Mutational analysis of an antibody Fv designed against a bacterial DUF86 domain-containing protein

The target is a bacterial DUF86 domain-containing protein with the sequence: MQLEEKTLLHDVLIAAERIKSFTHGKDFPTYQIDDMLRAAVERQLEIIGEALNQLSRTNPDLAGRITEYQRIIAFRNILIHGYAQVDNRLVWSVVNDKLPILLVEVRRLLEE

The starting Fv, numbered sequentially along its heavy (H:) and light (L:) chains, is: VH: QVQLVQSGAEVKKPGSSVKVSCKASGYNFITHSYEWVRQAPGQGLEWMGIIPPLFLITDYNQRFKGRVTITADESTSTAYMELSSLRSEDTAVYYCARNSWHPPSVLQLWGQGTLVTVSS VL: DIVMTQTPLSLSVTPGQPASISCRSSQSPPKSDADKLRHWYLQKPGQSPQLLIYEGSKLASGVPDRFSGSGSGTDFTLKISRVEAEDVGVYYCMQYLEENDTFGQGTKLEIK

In silico complex, binder last:
């Protein structure tokens, strides 16, 4: 694994860990009303998607080892172009249902 | 034109299944979640469940768990609701609705409704 | 599960007179959070439901200013300062608290 690829995976890991920290102990009603929390989570999801987008251009086989990486990139594109148009329930579902998988996969890839 | 267009009315026998479609047009289908709400004759609105098509993460009202399946097809910009083991009490108008992109989590866009009649 | 109780279930109002519809939730978020989670829908005869008031007090596009919403604790209220003939229909409160949308049972408004 090239240094640049490790750096991109590390950026994904850090952003994902920040989301986990930001949302710890919170529920969806709390998330829905907290503008600062929503902005922070969305920004970290944008970072994740951008890092995966760059990884997929450089090493598509490595990017392909991340579950649903194309969907994560598509989500980043939605966030940057239609920021106010994203349903908070969708973002919350991603954080709770997809982020734990991403964390496990990226940690494993970085250990190789 | 931004709209949700549902499939037509259906007449079903008890014990069968029904699958209602909800086609989105005029916007990017995967940027929103789609909810299903039904209304029995003379009754109120009853939430059935939700699907965000980007990740297909469904959530259901507990009272329908086991009988309702909500799906989405990105290639056709269409959400579906399937209700199995139909009973006469399932006679209702079934609505799809999309959450607003601003403000989020409100049902600002509704389909026209689909009447499902369950009778022997 | 959350239960939403609307009162009254039916109103018959002389045109030009005020109307008030109350909704009580079996559970309530803290007062400062309540507005973000509370919405009102109107279903006119033969039509799909339409958004009337969102986030407790904000009027949806095209809704006249004779409509207003307010709330405190477990209770929230929709008011019509002067009922008009086009206001006939069934009014539903809705609250989102536990990742499910919960509707009240509806209040039918009729003109005397």
């Amino acid at each position: 694994m090239q240094l640049e690829e490790k750096t991109l995976l590390h950026d994904v890991l850090i952003a994902a860990e920040r989301i986990k920290s930001f949302t710890h102990g919170k529920d969806f009603p709390t998330y829905q009303i907290d503008d600062m929390l929503r902005a922070a989570v969305e920004r970290q999801l944008e970072i994740i998607g951008e890092a995966l987008n760059q990884l997929s251009r450089t090493n598509p086989d490595l990017a392909g080892r991340i579950t649903e990486y194309q969907r994560i990139i598509a989500f980043r594109n939605i966030l940057i172009h239609g920021y106010a148009q994203v349903d908070n329930r969708l973002v919350w579902s991603v954080v709770n249902d997809k982020l734990p998988i991403l964390l496990v996969e990226v940690r494993r890839l970085l250990e190789e | 034109q931004v709209q949700l267009v549902q499939s037509g009315a259906e007449v079903k026998k008890p014990g069968s299944s029904v699958k209602v479609s909800c086609k989105a047009s005029g916007y990017n289908f995967i940027t929103h979640s789609y909810e299903w709400v039904r209304q029995a004759p003379g009754q109120g609105l009853e939430w059935m469940g939700i699907i965000p098509p980007l990740f297909l993460i469904t959530d259901y009202n507990q009272r329908f768990k086991g009988r309702v399946t909500i799906t989405a097809d990105e290639s056709t910009s269409t959400a579906y609701m399937e209700l199995s083991s139909l009973r006469s009490e399932d006679t209702a108008v079934y609505y799809c609705a999309r959450n607003s992109w601003h403000p989020p989590s409100v049902l600002q866009l509704w389909g026209q409704g689909t009447l499902v009649t369950v009778s022997s | 599960d959350i239960v939403m109780t609307q009162t009254p279930l039916s109103l018959s109002v002389t045109p030009g007179q005020p109307a008030s519809i109350s909704c009580r939730s079996s559970q309530s978020p803290p007062k400062s959070d309540a507005d973000k989670l509370r919405h009102w829908y109107l279903q006119k005869p033969g039509q799909s439901p339409q958004l009337l008031i969102y986030e407790g007090s904000k009027l949806a596009s095209g809704v006249p200013d004779r409509f207003s919403g307010s709330g405190s604790g477990t209770d929230f209220t929709l008011k019509i300062s002067r009922v008009e003939a086009e206001d006939v229909g069934v009014y539903y409160c809705m609250q989102y608290l536990e990742e499910n949308d919960t509707f009240g049972q509806g209040t039918k408004l009729e003109i005397k």

All structures are computed, and each change in binding reflects how a structure prediction model rates the interface, not a measurement.

The first variant combines H:F55E in CDR-H2, H:W101N in CDR-H3 and L:L97V in CDR-L3, and is predicted to impair binding severely relative to the starting design, which serves as the reference. The original side chains all pack against target residues (written without a prefix): H:F55 against R71, F75, V94 and K98, H:W101 against Q85, and L:L97 against P29. The variant cannot be placed reliably on the target. Loss of nonpolar surface is a plausible cause, but no single mutation can be blamed.

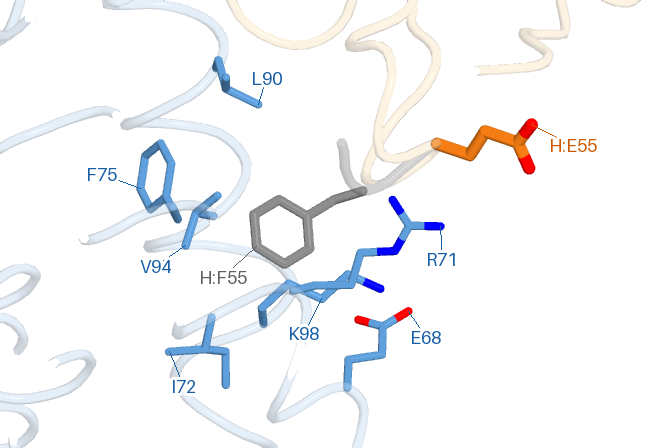
H:F55E overlaid on the reference pose near R71, F75, V94 and K98, with the old side chain in gray, the new one in orange and target residues in blue. In every panel, a dashed line is a polar contact in that particular model; the text follows the consensus of the predictions, so the two can differ.

Pairing H:P104L in CDR-H3 with L:D101Y in CDR-L3 is predicted to impair binding. In the reference, H:P104 only grazes Q32 and N88, whereas L:D101 forms a salt bridge with R89. Tyrosine cannot supply that charge and leucine frees the backbone from proline's constraint, but the modelled complex is too uncertain to show whether either matters.

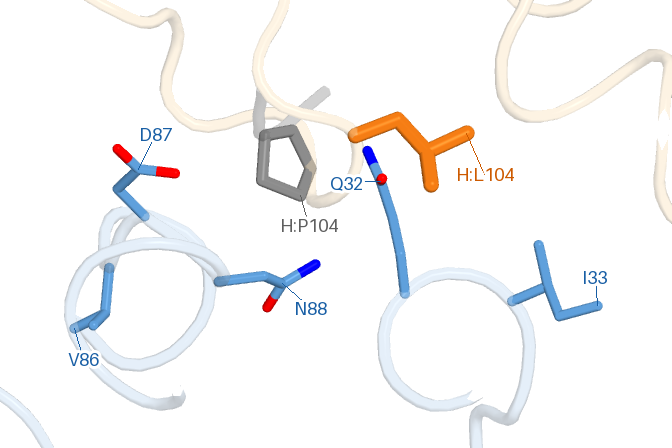
H:P104L overlaid on the reference pose near Q32, D87 and N88.

With H:I57W in CDR-H2, H:W101T in CDR-H3 and L:D33M in CDR-L1, the prediction is impaired binding. The mutations replace side chains that rest against S93, D97 and K98 (H:I57), lie on Q85 (H:W101) and brush I33 (L:D33). No dependable binding geometry emerges, so the cause is unresolved.

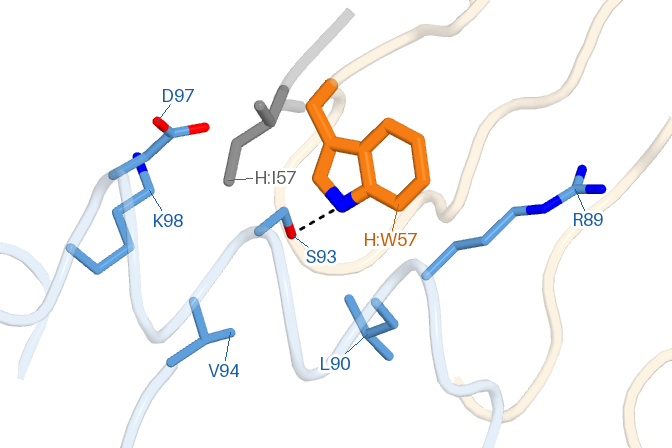
H:I57W beside S93, V94, D97 and K98.

The single CDR-H2 mutation H:P52W is predicted to improve binding greatly. Proline packs only against L90, while the broad indole ring spans D87, R89 and L90. The Fv also shifts, so that H:W101 reaches I78 and forms a backbone-to-backbone hydrogen bond with D87, and H:H102 meets Q85. These gains apparently outweigh the loss of the H:S33 hydrogen bond to D87 and of packing by H:T31 on I78 and H:I50 on R89. This variant becomes the reference.

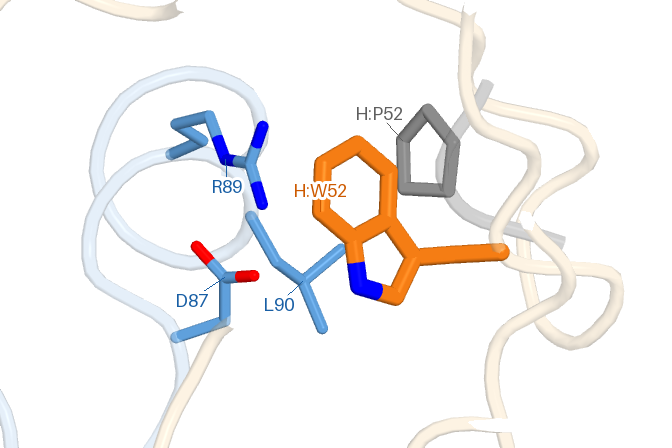
H:P52W with D87, R89 and L90.

H:L54I, also in CDR-H2, leaves predicted binding essentially unchanged. The two isomers are similarly hydrophobic and both lie against R71, A74 and F75, consistent with a neutral exchange. The reference is retained.

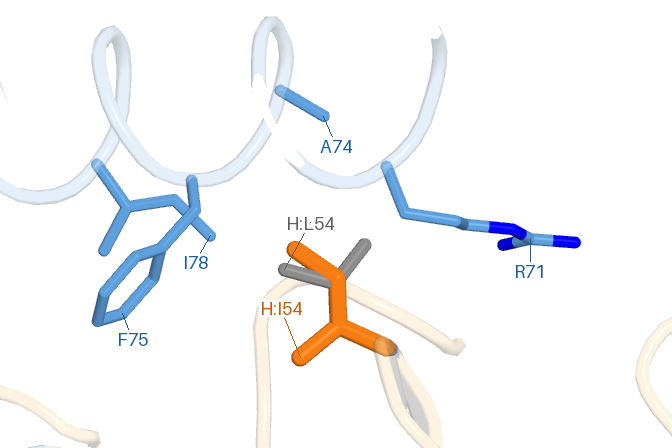
H:L54I beside R71, A74, F75 and I78.

Combining H:L54I with H:D59N in CDR-H2 and H:W101P in CDR-H3 is predicted to improve binding. Here H:I54 keeps A74 but trades R71 and F75 for I78 and L90, while H:N59 stays as marginal to R89 as the aspartate. H:P101 merely skims Q85, giving up the tryptophan's packing on F75, I78 and L90 and its backbone hydrogen bond with D87. Meanwhile H:P104 settles on Q85 and V86, and H:H102 leaves Q85. Proline may favorably reshape the loop, although its effect is not isolated. All three mutations are carried forward.

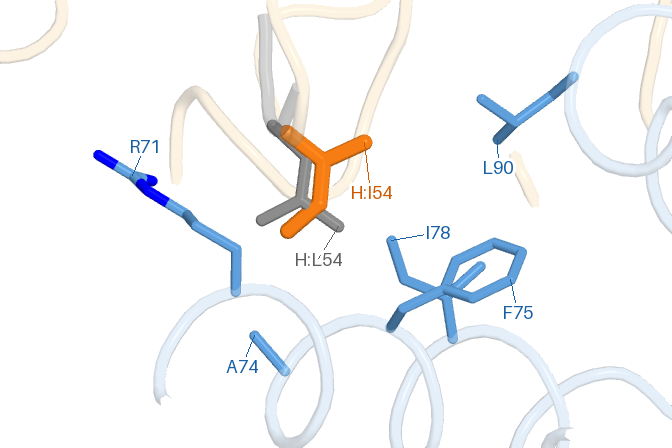
H:L54I among R71, A74, F75, I78 and L90.

H:W52E together with H:H102T in CDR-H3 is predicted to impair binding sharply. In the reference, H:W52 covers D87, R89 and L90, and H:H102 lies against target residues H81 and G82, hydrogen bonding to the H81 backbone. The variant has no trustworthy pose. Both rings are removed, and a glutamate near D87 might add charge repulsion.

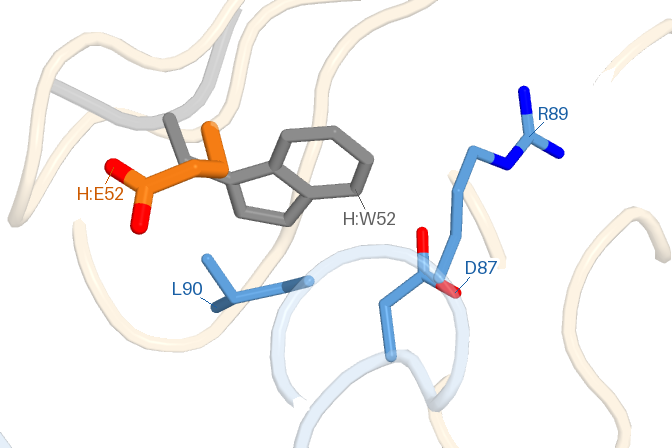
H:W52E with D87, R89 and L90.

Two CDR-L3 mutations, L:Y96T and L:D101L, jointly improve predicted binding. L:T96 gives up the tyrosine's packing on F28, Q32 and R89 and makes a backbone hydrogen bond to Q32. L:L101 retains only a glancing contact with R89 in place of the salt bridge, and H:W52 also leaves R89. In exchange, H:I54 gains F75, H:I57 gains V94 and H:N99 hydrogen bonds to D87, suggesting that the heavy chain seats better. Both mutations enter the reference.

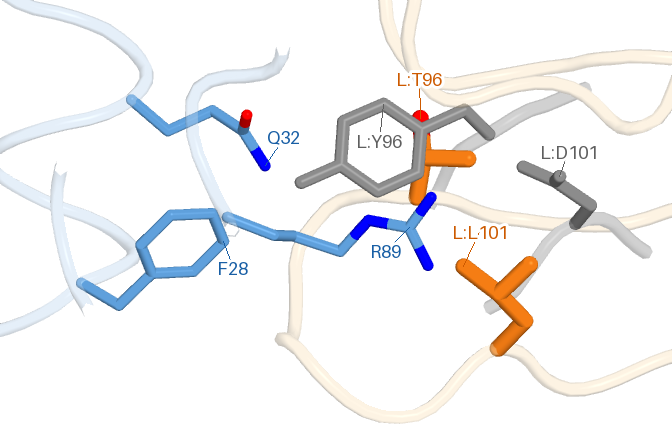
L:Y96T and L:D101L near F28, Q32 and R89.

For H:W52V with H:H102E, a large impairment of binding is predicted. Valine keeps L90 but no longer reaches D87. Histidine, which in this reference packs on Y83 and A84 and hydrogen bonds to their backbone, gives way to a glutamate that hardly meets Q85. H:N99 loses its bond to D87, and new contacts of H:S33 with D87 and L:E99 with R89 do not appear to compensate.

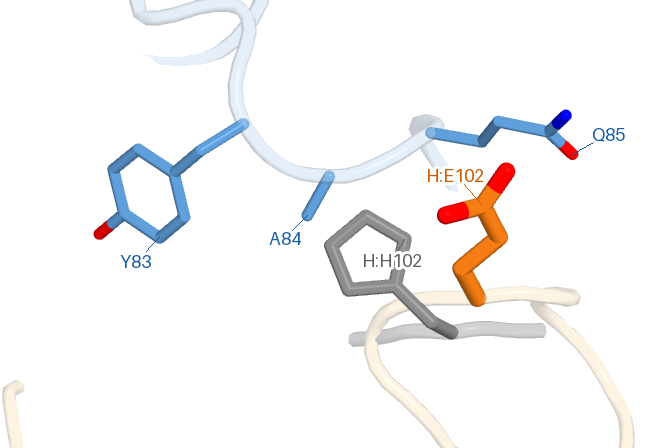
H:H102E beside Y83, A84 and Q85.

A variant carrying H:I54N and L:D33M is predicted to bind about as well as the reference, and is not adopted. Asparagine abandons A74, F75, I78 and L90, while methionine rests on I33 just as aspartate does. H:F55 picks up I78 at the expense of R71, I72 and V94, and H:W52 adds a hydrogen bond to D87 and packing on R89. This rearrangement may offset the missing isoleucine.

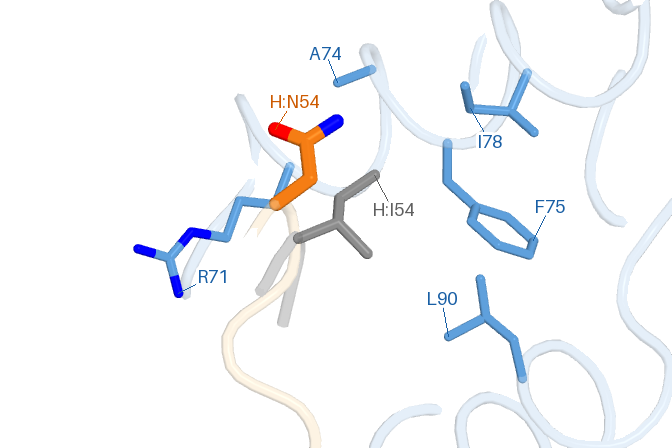
H:I54N among R71, A74, F75, I78 and L90.

Introducing H:I30Q in CDR-H1 along with H:I57Q and H:H102L is predicted to impair binding. The already peripheral H:I30 becomes a glutamine with no persistent contact. H:Q57 hydrogen bonds to S93 and D97 but lacks the isoleucine's packing on V94 and K98. The H:L102 side chain cannot hydrogen bond to the Y83 and A84 backbone, and the H:N99 bond to D87 disappears. The new polar contacts seem insufficient to repay these losses.

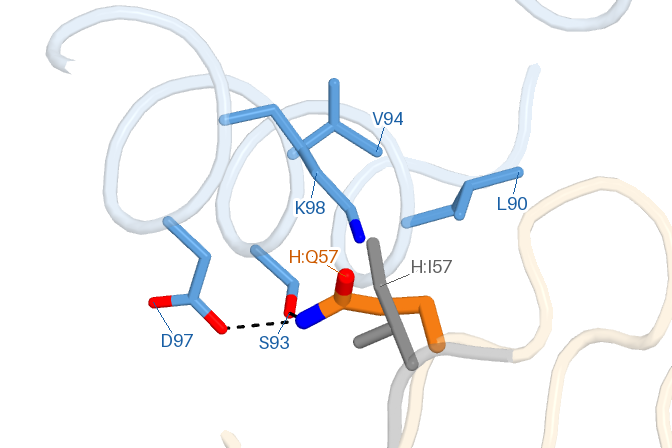
H:I57Q beside S93, V94, D97 and K98.

When H:I54L accompanies H:F55E, predicted binding is impaired. Of the isoleucine's partners, leucine keeps only I78, though it adds a backbone hydrogen bond to R71. Glutamate packs only on L90, whereas phenylalanine contacts R71, I72, F75, V94 and K98. The salt bridge between framework residue H:E74 and R71 also breaks. Despite its two basic residues, this patch appears to suit an aromatic ring better than a carboxylate.

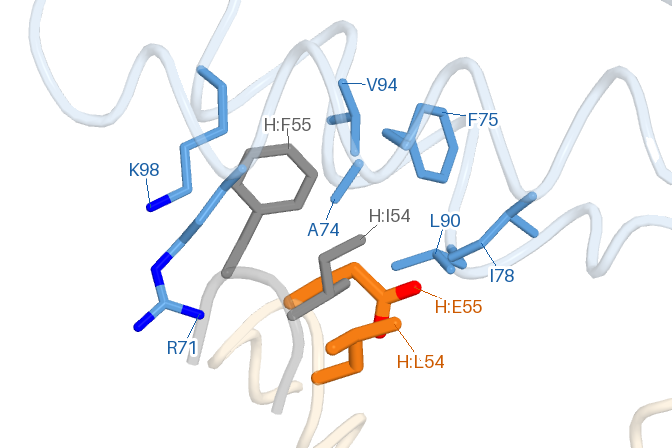
H:F55E and H:I54L near R71, F75, I78, L90, V94 and K98.

On its own, H:T31R in CDR-H1 is predicted to impair binding. Threonine sits against I78, while the longer arginine instead packs on and hydrogen bonds to target H81. Although H:W52 and H:P53 gain contacts, H:I54 loses F75 and H:N99 loses its bond to D87, so accommodating arginine may disturb the surrounding fit.

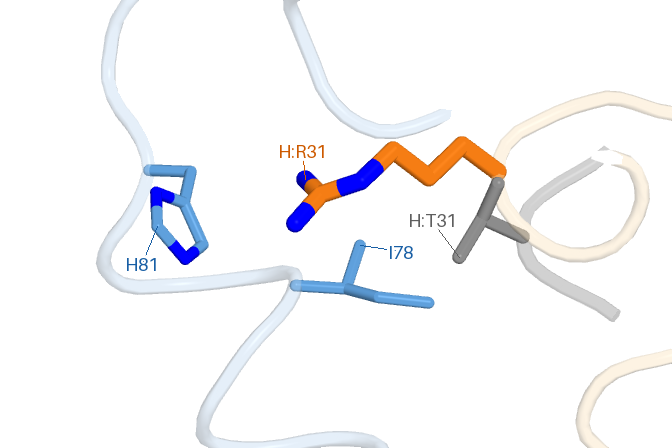
H:T31R with target residues I78 and H81.

H:S105N in CDR-H3 is expected to impair binding. The serine hydrogen bonds to D87, but asparagine makes only faint contact with Q32, D87, N88 and R89. H:I57 also loses V94, while H:W52 gains contacts with D87 and R89. The larger amide probably cannot reproduce the geometry of the short hydroxyl side chain.

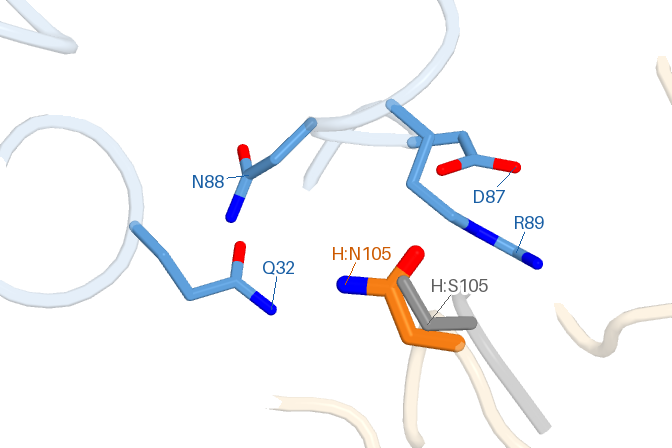
H:S105N near Q32, D87, N88 and R89.

The best design overall carries H:P52W, H:L54I, H:D59N, H:W101P, L:Y96T and L:D101L. Its interface is modelled with confidence, and its predicted binding is greatly improved over the start. Its sequence is: VH: QVQLVQSGAEVKKPGSSVKVSCKASGYNFITHSYEWVRQAPGQGLEWMGIIWPIFLITNYNQRFKGRVTITADESTSTAYMELSSLRSEDTAVYYCARNSPHPPSVLQLWGQGTLVTVSS VL: DIVMTQTPLSLSVTPGQPASISCRSSQSPPKSDADKLRHWYLQKPGQSPQLLIYEGSKLASGVPDRFSGSGSGTDFTLKISRVEAEDVGVYYCMQTLEENLTFGQGTKLEIK

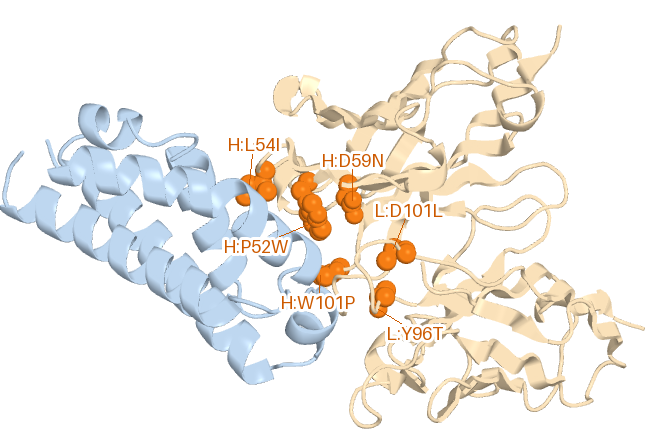
The final complex, with the target in pale blue, the Fv in pale orange and side chains that differ from the start as orange spheres.

Against this target, the predictions favor a hydrophobic CDR-H2 laid across the helical surface around F75, I78, L90 and V94. The clearest evidence is for the large aromatic H:W52 over D87 and L90. Combined mutations also suggest keeping an aromatic H:F55 and an aliphatic H:I57, whereas the H:I54 position is more tolerant. In CDR-H3, the favored design anchors D87 with the small hydrogen bond donors H:N99 and H:S105, engages the Y83 and A84 backbone with H:H102, and packs H:P104 along Q85 to D87. The light chain covers F28, P29, Q32 and I33, and can forgo the L:Y96 ring and the L:D101 salt bridge when both are replaced together.

The predictions disfavor arginine in place of H:T31 and asparagine in place of H:S105. They also disfavor every variant that replaces H:W52, H:F55, H:I57 or H:H102, including those introducing glutamate, although these replacements occur only alongside other mutations. An added hydrogen bond does not by itself improve predicted binding, particularly when it costs existing packing or the H:N99 bond to D87.